# Side-chain changes in a minibinder against a Sphingomonas RNA ligase family protein

The target was a 2'-5' RNA ligase family protein from a Sphingomonas bacterium.

Target sequence: MKNIVRVGGFVMERTILCHRLFWALVLRKPIDAQIINFTEEVAPGFPHMRKDRLHVTMGLIPDFPEDPVAPAAKVRGISDEITADPFEMIVDRLSGNGGTLALRPSRRIEGLFALRGQIVDVARRAGVALRQSFNPHITLAYRDGVPFTRTIEGFGWWVDELVLIHSLVGLTEHRILGRWPLRGRDDPQLSLF

Starting minibinder: MVRFASPEERARAYFIARELMEENGISTDELDEPDLPVEAFVRLFDRYFPVDENGEIVLLRRR

All structures and binding outcomes here were computed, not measured in experiments.

## The binder's N-terminal region

In round 1, the prediction for R3L with R10A was, in a word, better than for the starting design. Binder Arg3 had only grazed target Val7 and Gly8, whereas Leu3 packed against target Arg6. In helix 1, Ala10 gave up Arg10's packing on target Met12 and hydrogen bond to Thr15, lightly touching Thr15 and Leu17 instead. Removing two positive charges near the target's basic N-terminus may have helped, but neither change could be credited alone. This design became the current lead.

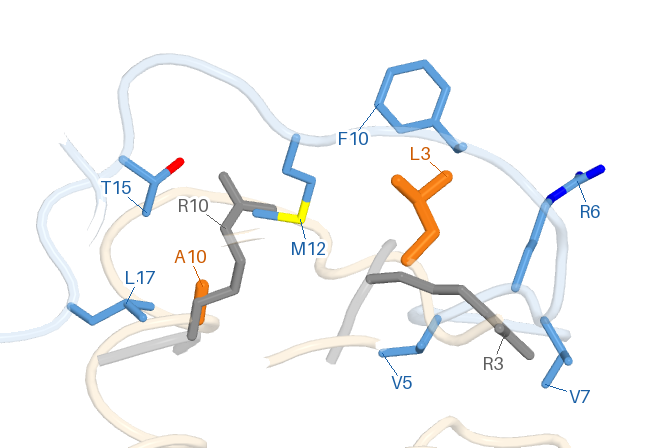
R3L and R10A near target Arg6, Met12, Thr15 and Leu17, with old side chains gray, new ones orange and target residues blue. Dashes in these pictures mark polar contacts in a single prediction; the discussion ignores those that don't recur across predictions.

In round 2, L3M with F4Y was predicted to weaken binding. Met3 left target Arg6 for Gly9 and Val11. Binder Phe4 had brushed target Val5, and Tyr4 touched Val7 and Phe10 just as lightly. These small shifts offered no clear explanation, and the current lead stood.

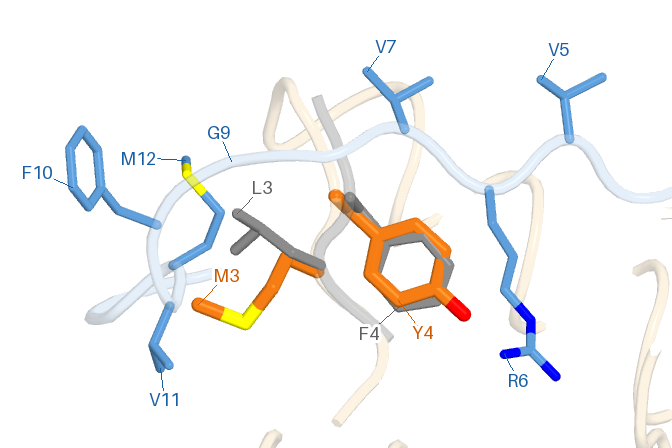
L3M and F4Y near target Val5, Arg6, Gly9, Phe10 and Val11.

Modeling in round 3 suggested that F4M with R47P greatly loosened binding relative to the current lead. No reliable pose emerged. Binder Arg47 had formed a salt bridge with target Asp144, which proline cannot make, and proline may also have disturbed helix 2. The effect of losing the Phe4 ring could not be separated out.

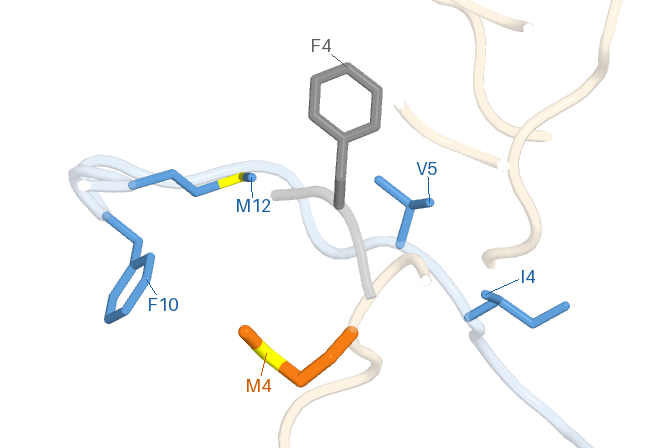
F4M, laid onto the earlier design's pose, near target Ile4, Val5, Phe10 and Met12.

Introduced into the current lead in round 4, L3R, E9D and E53A produced a predicted gain in binding. The restored Arg3 traded packing on target Arg6 for a backbone hydrogen bond with Gly8. Binder Asp9 packed and formed a salt bridge with target Arg6, where Glu9 had made no stable contact. Position 53 lacked a stable contact before and after.

Binder Phe4 also gained packing on target Val5, and binder Ala5 paired its backbone with target Arg6. The shorter acid may have helped align the two chains, although no variant isolated it. All three changes were carried forward.

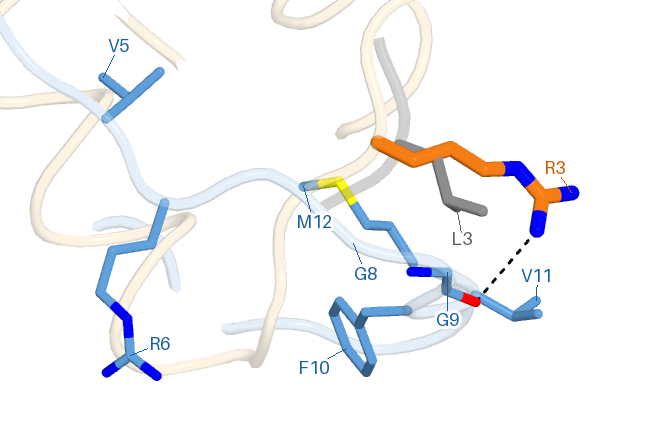
L3R near target Arg6, Gly8, Gly9 and Phe10.

## Contacts with the target's N-terminal stretch

For F4R with S6T in round 5, the prediction was much worse. Binder Phe4 had packed on target Val5 and Met12 and paired its backbone with Phe10. Arg4 instead formed a salt bridge with target Glu13, while Thr6 lost Ser6's faint contact with target Phe10. The backbone bonds of binder Arg3 and Ala5 also disappeared, suggesting that a charged residue could not hold this hydrophobic stretch in place.

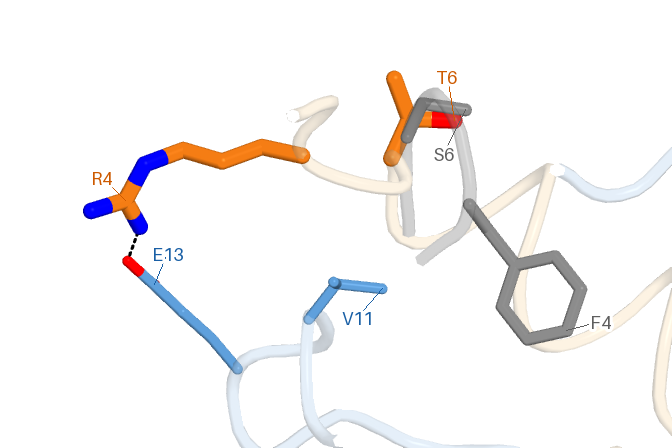
F4R and S6T near target Val11 and Glu13, with the old binder laid onto the new pose.

The round 6 calculation predicted weaker binding for D9E with I16T. Glu9 lost Asp9's packing and salt bridge with target Arg6, and Thr16 lost Ile16's light contacts with target Lys2, Ile4 and Val5. The backbone bonds of binder Arg3 and Ala5 vanished again. Together with round 4, this suggested that the length of the acid at position 9 mattered.

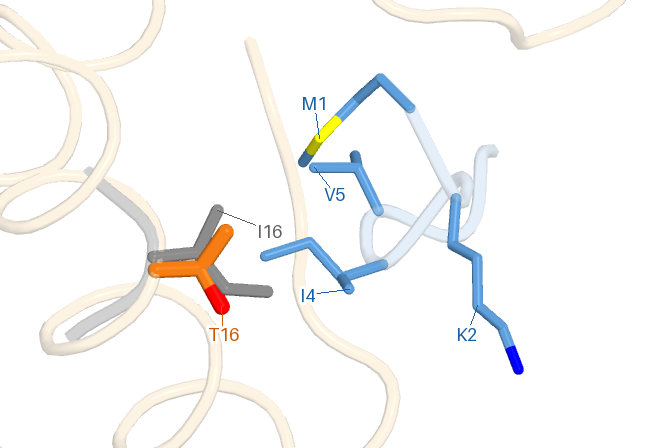
I16T near target Met1, Lys2, Ile4 and Val5.

## Helix 1 and its neighbors

The round 7 model indicated that F4Y, R18Y and L31F loosened binding sharply, with no dependable pose. Tyr4 added a hydroxyl to a ring that had packed on target Val5 and Met12. Tyr18 could not reproduce binder Arg18's salt bridge with target Asp63, and Phe31 enlarged a loop residue whose backbone had bonded to target Arg20. Any of these could have contributed.

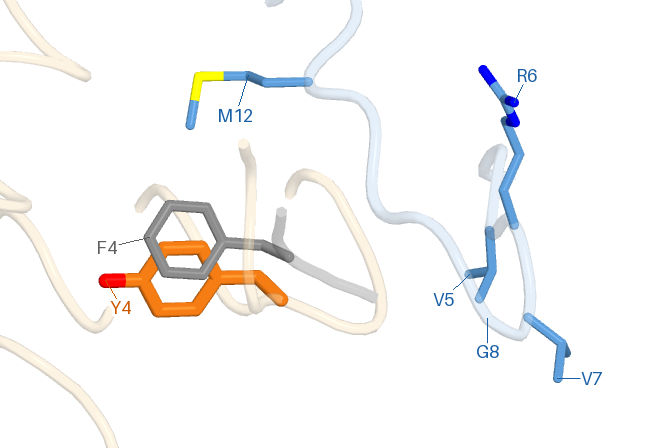
F4Y near target Val5, Arg6, Val7 and Met12.

Added to the current lead in round 8, S6K, E22L and F41T caused a large predicted loss of binding and left the pose uncertain. Leu22 removed the acid that had paired with target Arg131, and Thr41 removed a helix 2 ring that had packed on target Leu17. Lys6 added positive charge near the target's basic N-terminus. The individual effects remained unresolved.

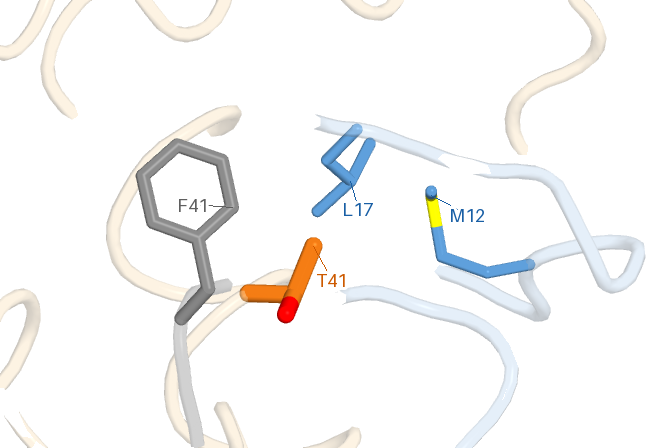
F41T near target Met12 and Leu17.

In round 9, the computed verdict on R12A with D32M was worse. Binder position 12 had no lasting target contact in either form. Like Asp32, Met32 bonded through its backbone to target Arg20 and packed on Leu60. It also packed on target Arg131, which lost its contact with binder Arg18. The contacts did not clearly explain the result, though losing an acid near two target arginines may have been unfavorable.

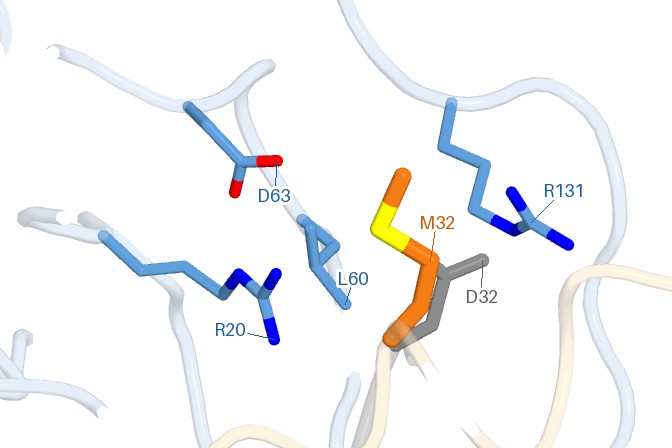
D32M near target Arg20, Leu60, Asp63 and Arg131.

## Helix 2 and the terminal segments

In round 10, P7R, E30A and V38W were predicted to weaken binding. Arg7 packed on target Thr15 where Pro7 had met Phe10, and Ala30 lost Glu30's contact with target Gly98. Binder Val38 had packed on target Met12, Thr15 and Gly170. Trp38 kept the last two and reached Glu13, Arg14 and Leu17, but target Met12 lost its contacts with binder positions 4, 10 and 38. The bulky ring may have displaced this hydrophobic cluster.

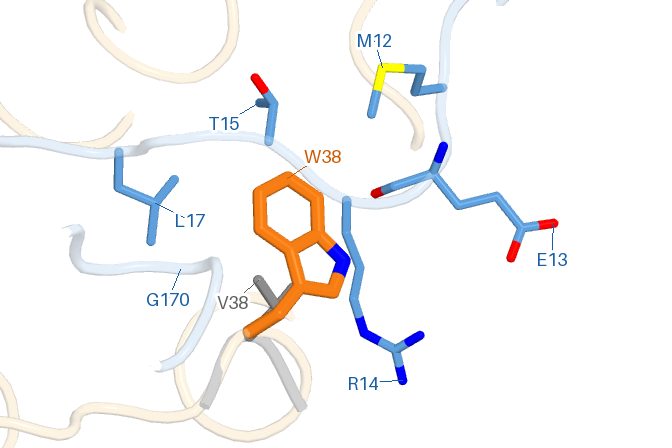
V38W near target Met12, Glu13, Arg14, Thr15, Leu17 and Gly170.

The modeled complex in round 11 pointed to looser binding for D9K with I57L. Lys9 packed on target Val7 and lost the salt bridge to Arg6, as expected from charge reversal. Near the binder's C-terminus, Ile57 had packed and paired backbones with target Asn3, whereas Leu57 only brushed Ile4. Isoleucine's branching may better suit an extended backbone there.

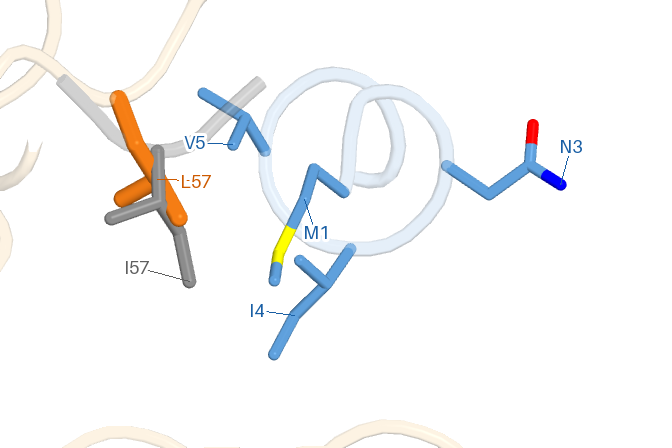
I57L near target Met1, Asn3, Ile4 and Val5.

## The central loop and adjoining contacts

Placed in the current lead in round 12, D29E and E33R gave a predicted loss of binding. Glu29 lost Asp29's slight contacts with target Ser133 and Asn135. Arg33 kept Glu33's backbone bond to target Arg20 and packing on Tyr142, but lost its hydrogen bonds to His137 and Thr139 and its packing on Thr100 and Thr139. This polar site probably favored a carboxylate that could accept hydrogen bonds.

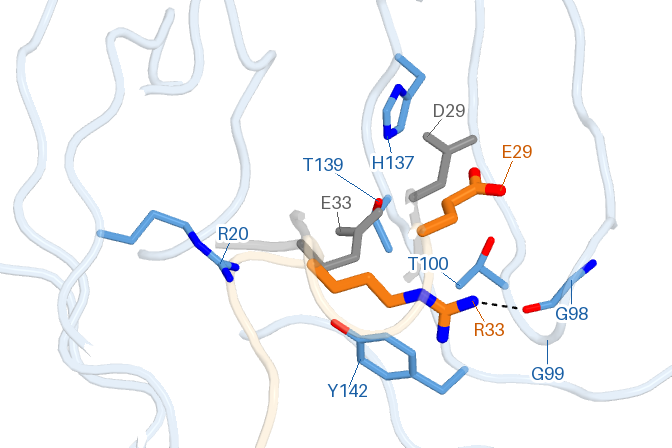
E33R and D29E, with target Arg20, Thr100, His137, Thr139 and Tyr142.

For R3Y with A10Q in round 13, the forecast was far worse. Tyr3 packed on target Arg6 and Gly9, and its backbone bond moved from Gly8 to Arg6. Gln10 packed on target Leu17 where Ala10 had met Met12. Binder Phe4 and Ala5 lost their backbone bonds, suggesting that the chains had slipped out of register.

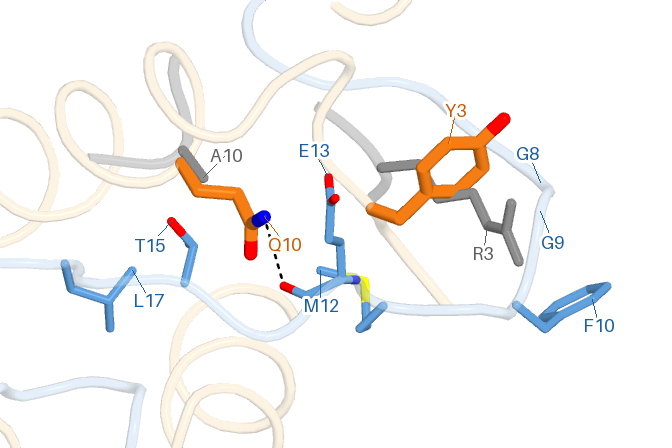
R3Y and A10Q near target Gly8, Gly9, Phe10, Met12 and Leu17.

In round 14, E23P, E30A and L36A were predicted to weaken binding greatly. Pro23 lost Glu23's salt bridge to target Lys2 and may have strained helix 1. Ala30 again lost contact with target Gly98. Ala36 bonded through its backbone to target Tyr142, where Leu36 had bonded to Gly170. Binder Asp32 also lost its bond to target Arg20, consistent with a shifted loop.

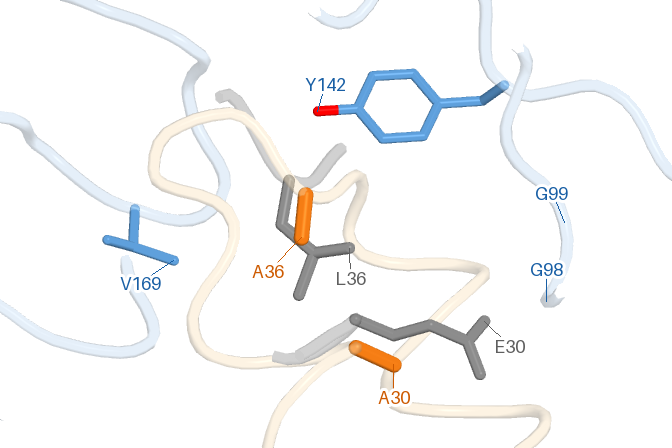
L36A and E30A near target Gly98, Gly99, Tyr142 and Val169.

Modeling in round 15 suggested much looser binding for E30Y, L31N and P34N, and yielded no trustworthy pose. Binder Glu30 had touched target Gly98, and Leu31's backbone had bonded to target Arg20. Binder Pro34 had packed on target Phe22 and His55, with a backbone bond to Ser167. Its rigid ring may have shaped the loop, although all three changes were suspects.

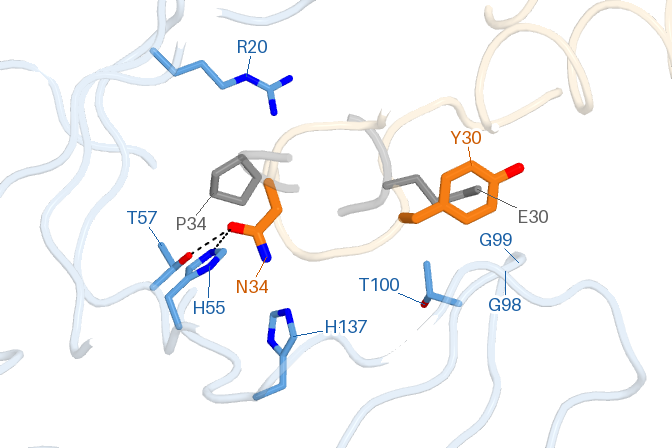
P34N and E30Y near target Arg20, His55, Thr57 and Gly98.

Built into the current lead in round 16, F15L, D35N and R47E produced a steep predicted loss of binding, again without a reliable pose. Binder Phe15 had packed on target Cys18, Asp63 and Pro65. Binder Asp35 had formed a salt bridge with target Arg53 and hydrogen bonds with Tyr142 and His174. Neutral Asn35 could not keep that bridge, and Glu47 would be expected to repel target Asp144.

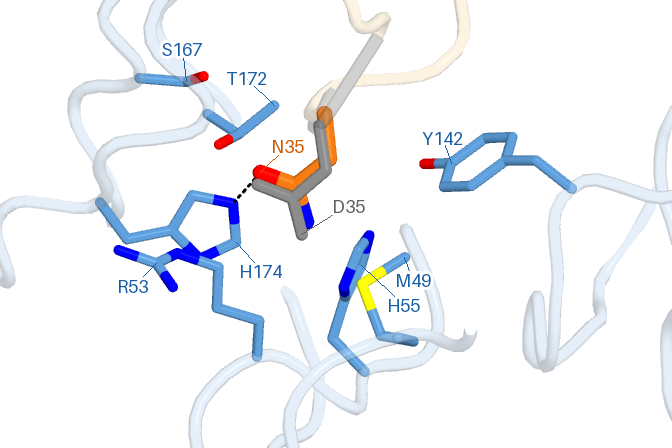
D35N near target Met49, Arg53, Tyr142 and His174.

In round 17, the computed result for S6T, A11S and F15P was much worse. Thr6 made no stable contact where Ser6 had grazed target Phe10. Ser11 exchanged Ala11's packing on target Leu17 for a hydrogen bond to the Ile16 backbone. Pro15 lost all of Phe15's packing and probably distorted helix 1.

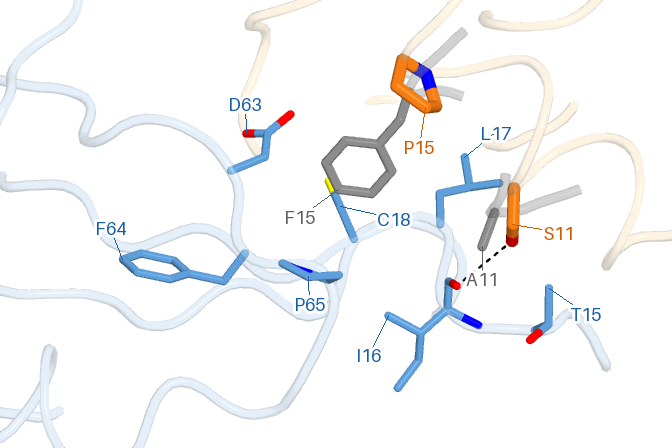
F15P and A11S near target Ile16, Leu17, Cys18, Asp63 and Pro65.

## The complete interface

The best design came from round 4 and differed from the start by E9D, R10A and E53A. Its predicted binding was far better than the starting design's, and its interface was modeled with confidence.

Final sequence: MVRFASPEDAARAYFIARELMEENGISTDELDEPDLPVEAFVRLFDRYFPVDANGEIVLLRRR

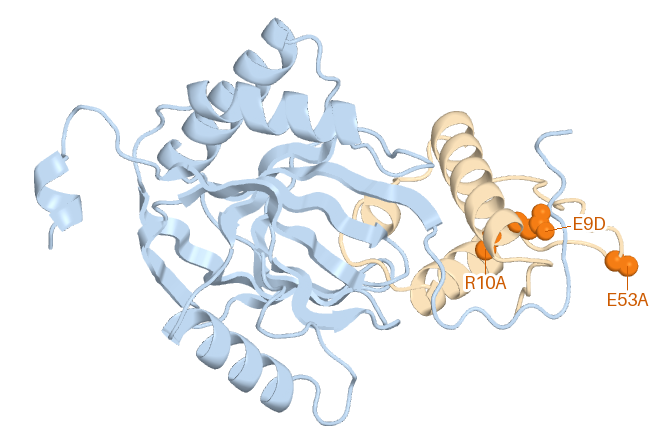
The final complex, with the target pale blue, the binder pale orange and side chains differing from the start as orange spheres.

Because changes were always combined, preferences at single positions remained inferences. Along the target's N-terminal stretch, the predictions favored backbone pairing through binder Arg3, Phe4, Ala5 and Ile57, with a short acid at position 9 facing target Arg6. Around target Met12, they favored phenylalanine at binder position 4 and compact, nonpolar residues at 10 and 38. Binder Ala11, Tyr14, Phe15 and Phe41 supplied packing around target Leu17 and Cys18.

In the central loop, the predictions favored Glu33 for target His137 and Thr139, rigid Pro34 for target Phe22 and His55, and Asp35 for target Arg53. They also favored keeping the charges of binder Arg18, Glu22, Glu23 and Arg47, opposite target Asp63, Arg131, Lys2 and Asp144, respectively. They disfavored new prolines in the helices, reversed or neutralized charges at these sites, and bulky replacements that gained contacts while disrupting the backbone pairing.